Editing a minibinder against a YwqK family antitoxin

The target, a YwqK family antitoxin from Lewinellaceae (possibly one domain of it): MRVFSIFIALCFSLGLSAQSRPVALDDLEIKKDPNGVTVYYLDGQAFSGKTYDFYEQENIALEHHLEQGLLTLKEGFRDGQKIEHVEFKDGILDGVYLKYFGNGQKYVEHRYQSGRMHGLQYGWEKDGTVRFVAEYKNGLEMMRMDYPPPGGFKPMIKN

The starting design, a 65-residue minibinder: MKLRIRFSGPNKEKSVETVKTMIEEAKKLEFTPKEILNVILAIFAAEEAFLESDEDSVEYDFEFD

Predicted starting complex, target first:
């Protein structure tokens, strides 16, 4: 099997195999399960691993982490700097959702549970000062504080 | 300082748990002790008005010197 051995050795010498090739999200086939959750497949099998996607016009790189066809994490980068971090459990938003300013400061932090906002939510200015804090329970905003408030400010109590 | 507080939700009785949580978060903010006190007082005033209102969603603006 000299031809076979030479071919396999060449593939290993280049550090390439079908399993080691970069996978893009567009390489995956998508289907919906009965609950409407997106499931990702490569060559008919539920995909586990990472995808790497580049959007040259926007200068954005995206990573998607998948387990058995289901999202677990999404991260975005612009100019090599993290701009987005999104956690999933079994393909559904669950955990922290982060977006960043270009200077690396958090822009927003959202908390999700089973696809719905749940717990404390935050927003910041570019200089790191807090703009708002809110508590959600099962997708419903229970209370929000804005500091300073957006437009349309009409104080009822003035000290 | 200017502050806007919004309450929402069909079950006003649950506002007590959220108010407790939001007060603890207000204490962690990078405000002066006077600003923190003003925020806490505003939270209690807004909750009282919310519980007395007929609205399921209300918004109150506060200004402190």
């Amino acid at each position: 099997m000299r031809v076979f051995s030479i071919f396999i050795a060449l593939c290993f010498s280049l550090g390439l195999s079908a399993q080691s090739r970069p996978v893009a999200l567009d390489d995956l086939e998508i289907k919906k399960d009965p609950n409407g959750v997106t499931v990702y497949y490569l060559d008919g099998q539920a995909f586990s691993g990472k995808t790497y996607d580049f959007y040259e016009q926007e200068n954005i790189a995206l990573e998607h982490h998948l387990e058995q066809g289901l999202l677990t994490l999404k991260e975005g980068f612009r100019d090599g700097q993290k701009i987005e971090h999104v956690e999933f459990k079994d393909g559904i938003l669950d955990g922290v959702y982060l977006k960043y300013f270009g200077n690396g400061q958090k822009y927003v932090e959202h908390r999700y549970q089973s696809g719905r906002m749940h717990g404390l939510q935050y927003g910041w200015e570019k200089d790191g000062t807090v703009r708002f804090v809110a508590e959600y329970k099962n997708g419903l905003e229970m209370m929000r504080m804005d500091y300073p408030p957006p437009g349309g400010f009409k104080p009822m109590i003035k000290n | 300082m200017k502050l806007r507080i919004r309450f929402s939700g069909p079950n006003k009785e649950k506002s007590v748990e959220t108010v407790k949580t939001m007060i603890e978060e207000a204490k962690k903010l990078e405000f002066t002790p006077k600003e923190i006190l003003n925020v806490i007082l505003a939270i209690f005033a807004a909750e009282e008005a919310f519980l007395e209102s007929d609205e399921d969603s209300v918004e109150y603006d506060f200004e402190f010197d």

The site is a patch of target strands followed by a proline-rich loop. The binder's first strand pairs with the target backbone at M142, R144 and D146, and its first helix lies across target L120, V133, E135 and M143. Its second strand starts out against the target's tail, from F153 onward. Every structure here is computed, and every gain, loss or tie is an estimate rather than a measurement. Edits are always to the binder, and the starting design is the first lead.

Design 1. The edits are L to D at position 3, in the first strand, and L to H at position 29, in a loop. The leucines touch target Y147 and V130, respectively. With these edits, predicted association deteriorates sharply. No reliable pose emerges, perhaps because both nonpolar contacts are handed to polar side chains.

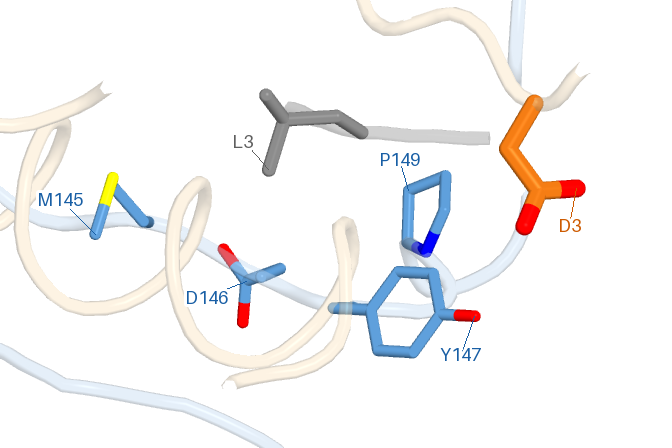
L to D at position 3, laid onto the earlier pose near target M145, D146 and Y147, with the old side chain gray, the new one orange and the target blue. Here and below, any dashes link polar atoms that lie close in one sampled model; the text follows the consensus of the predictions, so the two can differ.

Design 2. This design changes L to Q at position 3 and R to F at position 4. L3 rests on target Y147, while R4 pairs with the D146 backbone, touches P149 and hydrogen bonds to G151 and G152. For this binder, modelled association is strongly disfavored relative to the current lead. Its placement is uncertain, and either edit could be unsettling the paired strand.

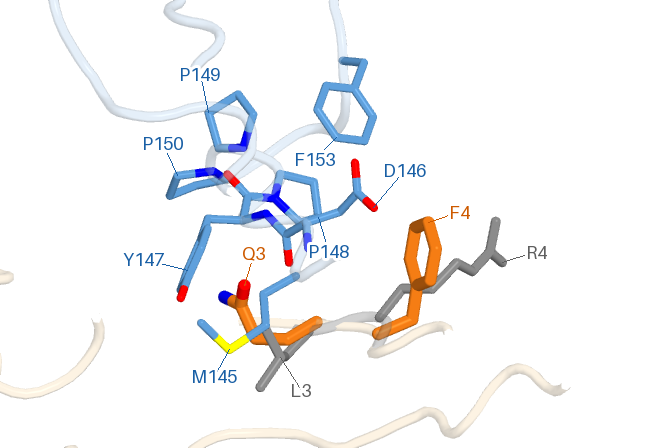
L to Q at position 3 and R to F at position 4, beside target D146, Y147, P149 and F153.

Design 3. The edits are L to K at position 3, F to Y at position 7 and I to H at position 43, in the second helix. The old residues touch, in order, target Y147, M143, and both M143 and M145. Under these edits, predicted affinity falls steeply. There is no trustworthy pose; all three add polarity where the target offers mostly hydrophobic surface, a plausible cost.

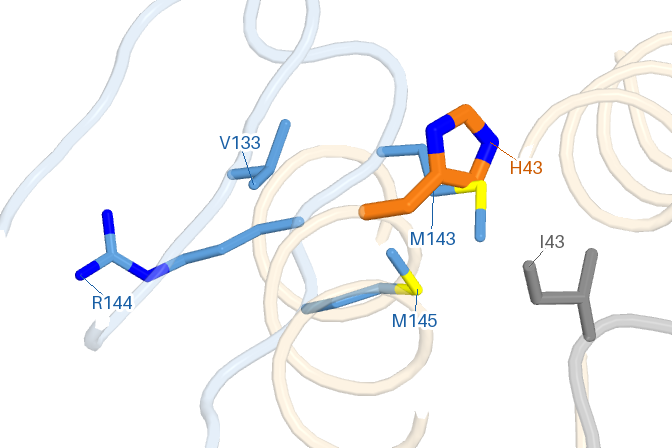
I to H at position 43, laid onto the earlier pose near target V133, M143 and M145.

Design 4. Here the edits are K to H at position 2, E to L at position 17 and E to S at position 25. K2 touches target P149 and F153. In the first helix, E17 forms a salt bridge with target K137, and E25 lies on L120 and hydrogen bonds to Y122. With these edits, computed association weakens greatly. H2 keeps F153, L17 only grazes target E135, and S25 touches Y122 without bonding. Losing both of these polar links probably matters, though binder R4 also rearranges its contacts.

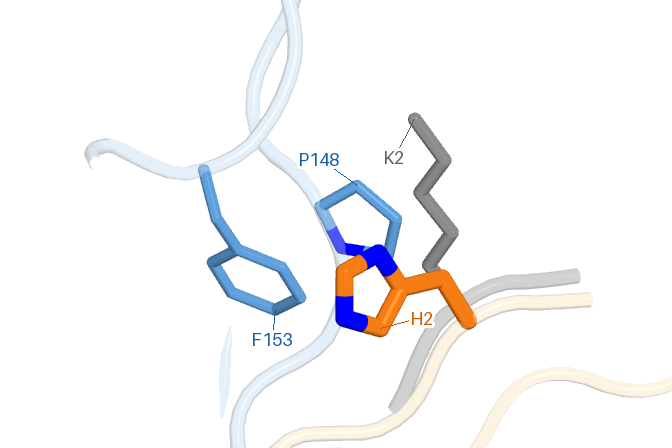
K to H at position 2 near target P148 and F153, with the old binder laid onto the new pose.

Design 5. This one pairs K to F at position 14, which barely reaches target M142, with E to S at position 25, the partner of target L120 and Y122. Its predicted association is disfavored relative to the current lead. F14 settles on M142 and S25 retains L120, but the Y122 hydrogen bond disappears, as does the one from binder T18 to target E135. The added packing apparently cannot compensate.

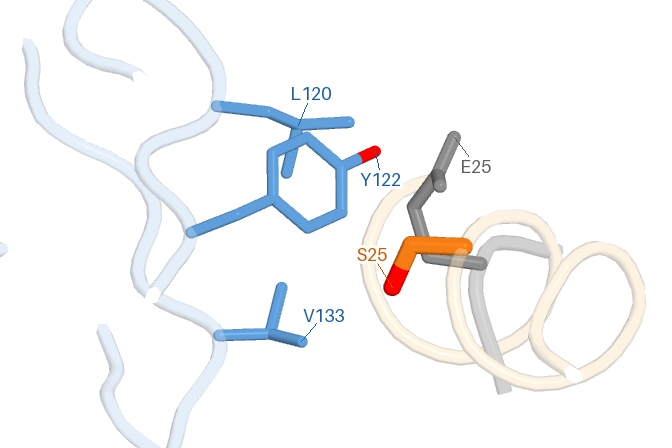
E to S at position 25, beside target L120, Y122 and V133.

Design 6. The edits are L to S at position 3, T to I at position 18 and D to L at position 61. L3 touches target Y147; T18 hydrogen bonds to E135 and touches M142 and M143; D61, in the second strand, contacts F153, K154 and M156. Under these edits, expected affinity drops a long way, and no dependable pose remains. Position 3 has now been polar in several heavy losses, which suggests it needs a hydrophobe, although it never changes alone.

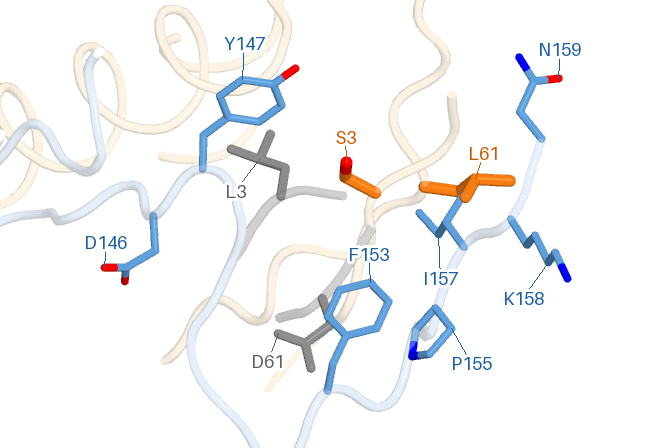
D to L at position 61 and L to S at position 3, laid onto the earlier pose near target Y147, F153 and P155.

Design 7. The edits are R to K at position 4, which pairs with target D146 and reaches the loop beyond, and N to D at position 11, a loop residue with no lasting target contact. With these edits, predicted association improves, and this becomes the current lead. K4 keeps the backbone pairing and lies against D146, giving up the loop. Binder E25 gains packing on target Y122 and V133, and K2 moves from F153 to P148, while some other contacts fade. Lysine may suit the acidic D146, but the two edits cannot be separated.

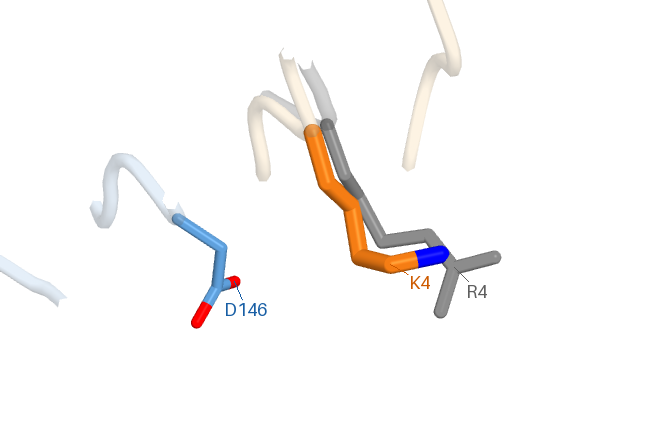
R to K at position 4 beside target D146, with the old binder laid onto the new pose.

Design 8. This design changes R to T at position 6 and S to T at position 8, which pair with the target backbone at R144 and M142. R6 also forms a salt bridge with target E141, despite lying against the positive R144. For this binder, modelled association is less favorable than for the current lead. Both threonines keep the pairing, but the salt bridge is gone, a likely cost, and binder E25 loses some packing.

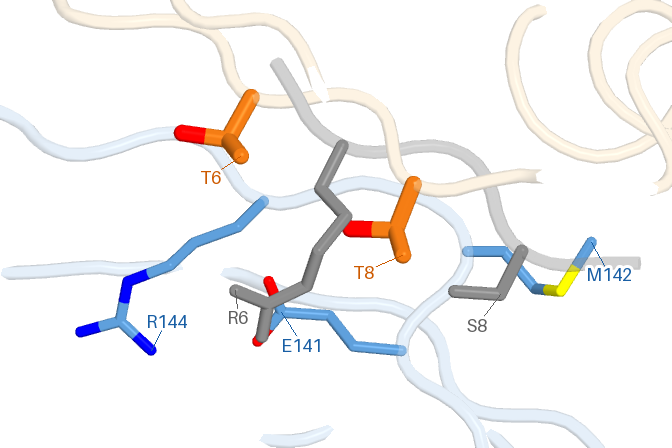
R to T at position 6 and S to T at position 8, beside target E141, M142 and R144.

Design 9. The edits are K to Y at position 4, against target D146, and S to D at position 15, which skims target M142. Under these edits, predicted affinity plunges, leaving no credible pose. As in design 2, an aromatic ring at position 4 accompanies the loss, so it may fit poorly there, though D15 could contribute.

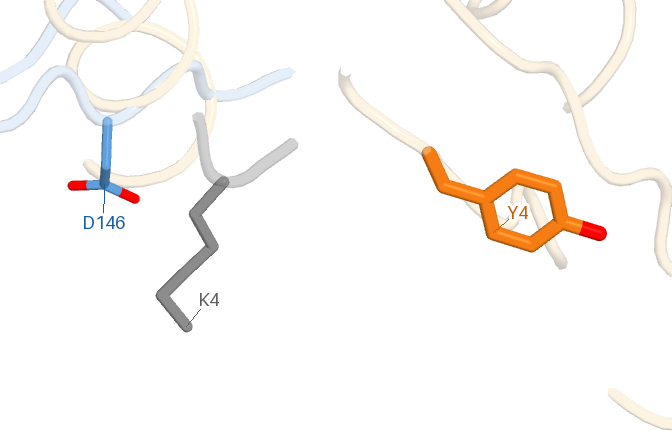
K to Y at position 4, laid onto the earlier pose beside target D146.

Design 10. The edits are R to E at position 6, the partner of target E141, and E to H at position 25, which touches target L120, Y122 and V133. With these edits, computed association deteriorates badly. E6 still pairs with the R144 backbone but puts negative charge near target E141 and D146, probably turning attraction into repulsion. H25 loses both L120 and the hydrogen bond to Y122.

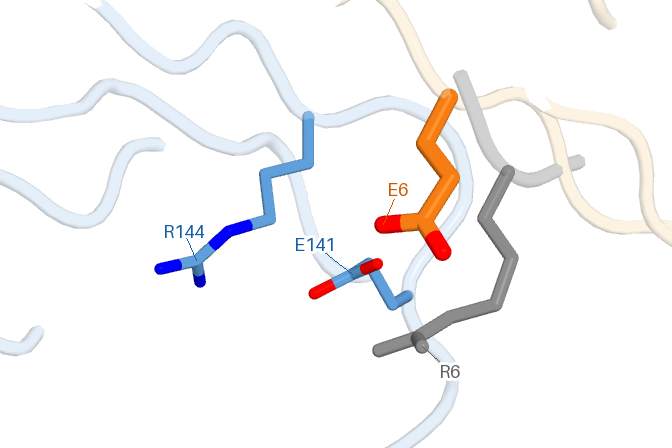
R to E at position 6, beside target E141 and R144.

Design 11. The edits are F to L at position 7, T to S at position 18 and F to A at position 31. F7 touches target M143, T18 touches M143 and hydrogen bonds to E135, and F31, in a loop, rests on Y147. For this binder, predicted association is favored, making it the current lead. L7 and S18 preserve the old contacts, while A31 meets target F153. Binder M1 also reaches F153, L3 gains M145, and T21 hydrogen bonds to E135. Smaller side chains may let the surfaces settle together, though no single edit can be credited.

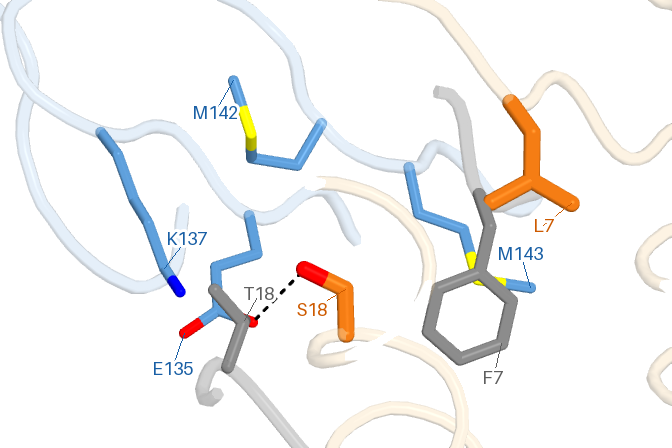
T to S at position 18 and F to L at position 7, beside target E135, M142 and M143.

Design 12. This design changes A to L at position 31, which touches target F153, along with I to A at position 36 and E to D at position 52, second-helix residues with no regular target contact. Under these edits, expected affinity hardly moves, and the current lead stays. L31 still touches F153 and the others remain off the interface, so the extra bulk seems to buy nothing.

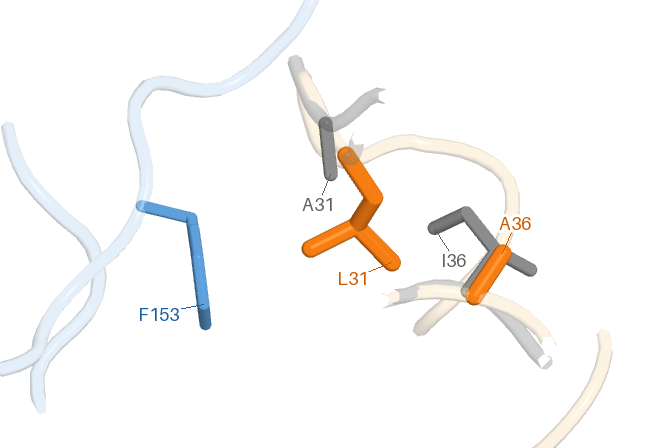
A to L at position 31 and I to A at position 36, with target F153.

Design 13. The edits are P to E at position 33, L to E at position 37 and A to L at position 45, all in the second helix and none steadily touching the target. With these edits, predicted association weakens. L45 picks up target I157, and the glutamates find no partner. The contacts do not explain the loss; the binder's own fold may be affected.

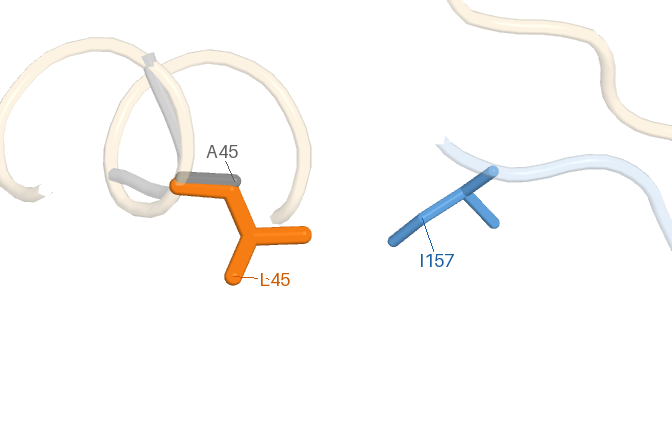
A to L at position 45 near target I157, with the old binder laid onto the new pose.

Design 14. The edits are S to R at position 18, E to I at position 25 and E to W at position 35. S18 and E25 hydrogen bond to target E135 and Y122, respectively, and E35 touches F153. For this binder, modelled association is heavily disfavored relative to the current lead. The pose shifts: R18 and W35 only brush the target, and binder T21 loses E135. I25 packs against target L120, V133 and M145 but cannot bond to Y122. Arginine may simply be too large to exploit the acidic E135.

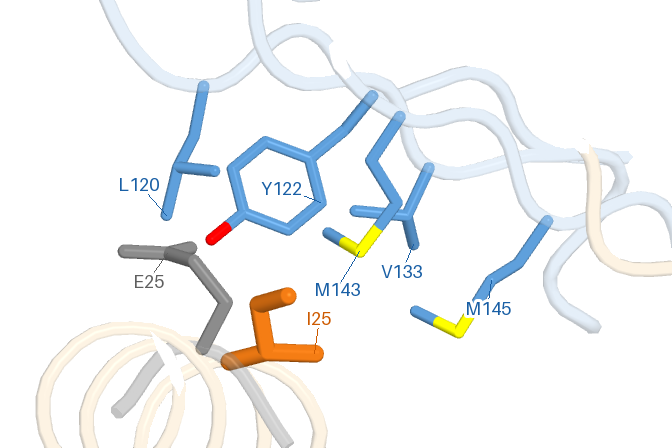
E to I at position 25 near target L120, Y122, V133 and M145, with the old binder laid onto the new pose.

Design 15. The edits are A to L at position 31, on target F153, plus L to E at position 37 and E to D at position 52, both off the interface. Under these edits, predicted affinity declines. Binder positions 31 and 35 let go of F153, L3 loses target M145, and T21 loses its bond to E135. Design 12 tolerates L31 and D52, so suspicion falls on E37, also present in design 13, which may disturb the binder's own packing.

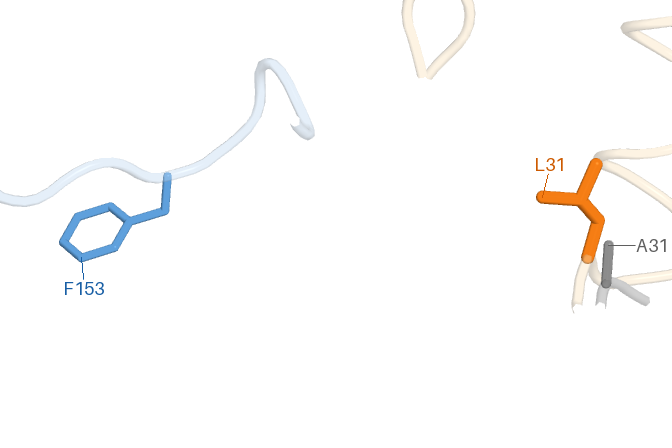
A to L at position 31, with target F153.

Design 16. The first helix takes E to S at position 17, V to L at position 19 and A to D at position 26. E17 forms the salt bridge with target K137, V19 touches M143, and A26 just reaches Y147. With these edits, computed association worsens drastically, and no pose is convincing. Removing the salt bridge, adding bulk and placing charge by an aromatic ring could each contribute.

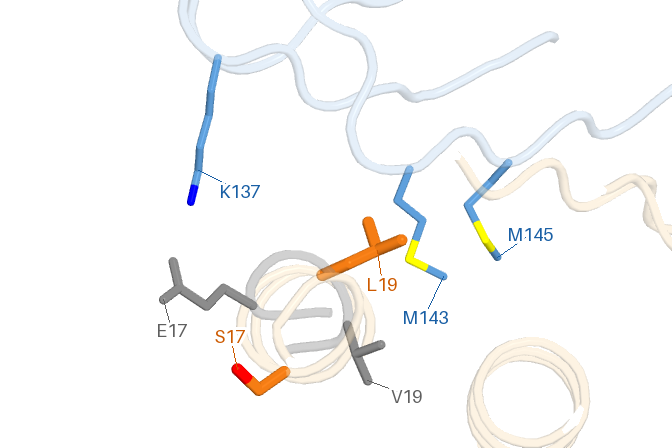
V to L at position 19 and E to S at position 17, laid onto the earlier pose near target K137, M143 and M145.

Design 17. The edits are S to E at position 8, E to Y at position 30 and A to V at position 31. S8 and E30 pair with the target backbone at M142 and K154, and A31 touches F153. For this binder, predicted association falls far behind the current lead. E8 keeps its pairing but sits near the like-charged target E141. Y30 moves to target Y147, V31 loses contact, and binder K28 and L29 release M156 and F153. Repulsion and a loosened grip on the tail probably combine.

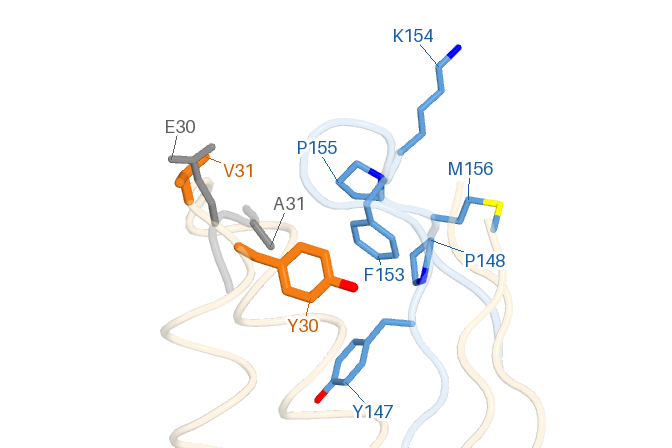
E to Y at position 30 and A to V at position 31, near target Y147, F153, K154 and M156.

Design 18. The edits are I to A at position 36 and S to T at position 57, in the second strand; neither old residue holds a target contact. Under these edits, expected affinity is essentially unchanged, and the current lead stays. The new residues also sit off the interface, which likely explains the tie.

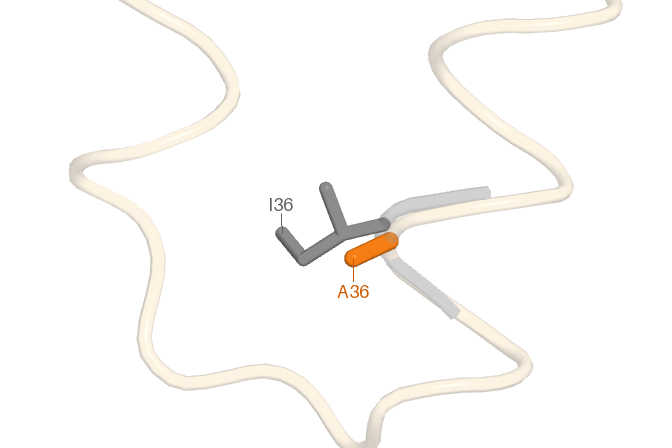
I to A at position 36, with the old binder laid onto the new pose and no target residue close enough to draw.

The best overall is design 11, with a confidently modelled interface and far better predicted binding than the start. It carries R to K at position 4, F to L at position 7, N to D at position 11, T to S at position 18 and F to A at position 31.

Its sequence: MKLKIRLSGPDKEKSVESVKTMIEEAKKLEATPKEILNVILAIFAAEEAFLESDEDSVEYDFEFD

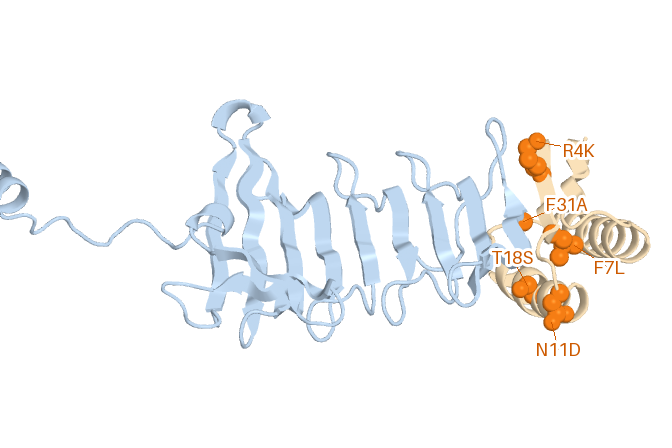
The final complex, with the target pale blue, the binder pale orange and the side chains that differ from the start as orange spheres.

What does this target want? Since edits always come in groups, the answer is an inference. The predictions favor a binder strand paired with target M142, R144 and D146, with lysine at position 4 and arginine at position 6 facing target D146 and E141. They favor hydrophobic side chains at binder positions 3, 7, 19, 22, 29 and 43, covering target V133, M143, M145 and Y147. Along the first helix, they favor glutamate at 17 for target K137, small hydroxyl side chains at 18 and 21 for E135, and glutamate at 25 for Y122. The target's tail is held by the binder backbone at 28 and 30, with alanine at 31 sufficient against target F153.

The predictions disfavor designs with polar residues at binder position 3, aromatics at 4, acids at 6 or 8, bulk at 18, or replacements for the glutamates at 17 and 25. Away from the interface, they tolerate alanine at 36 but argue against glutamate at 37.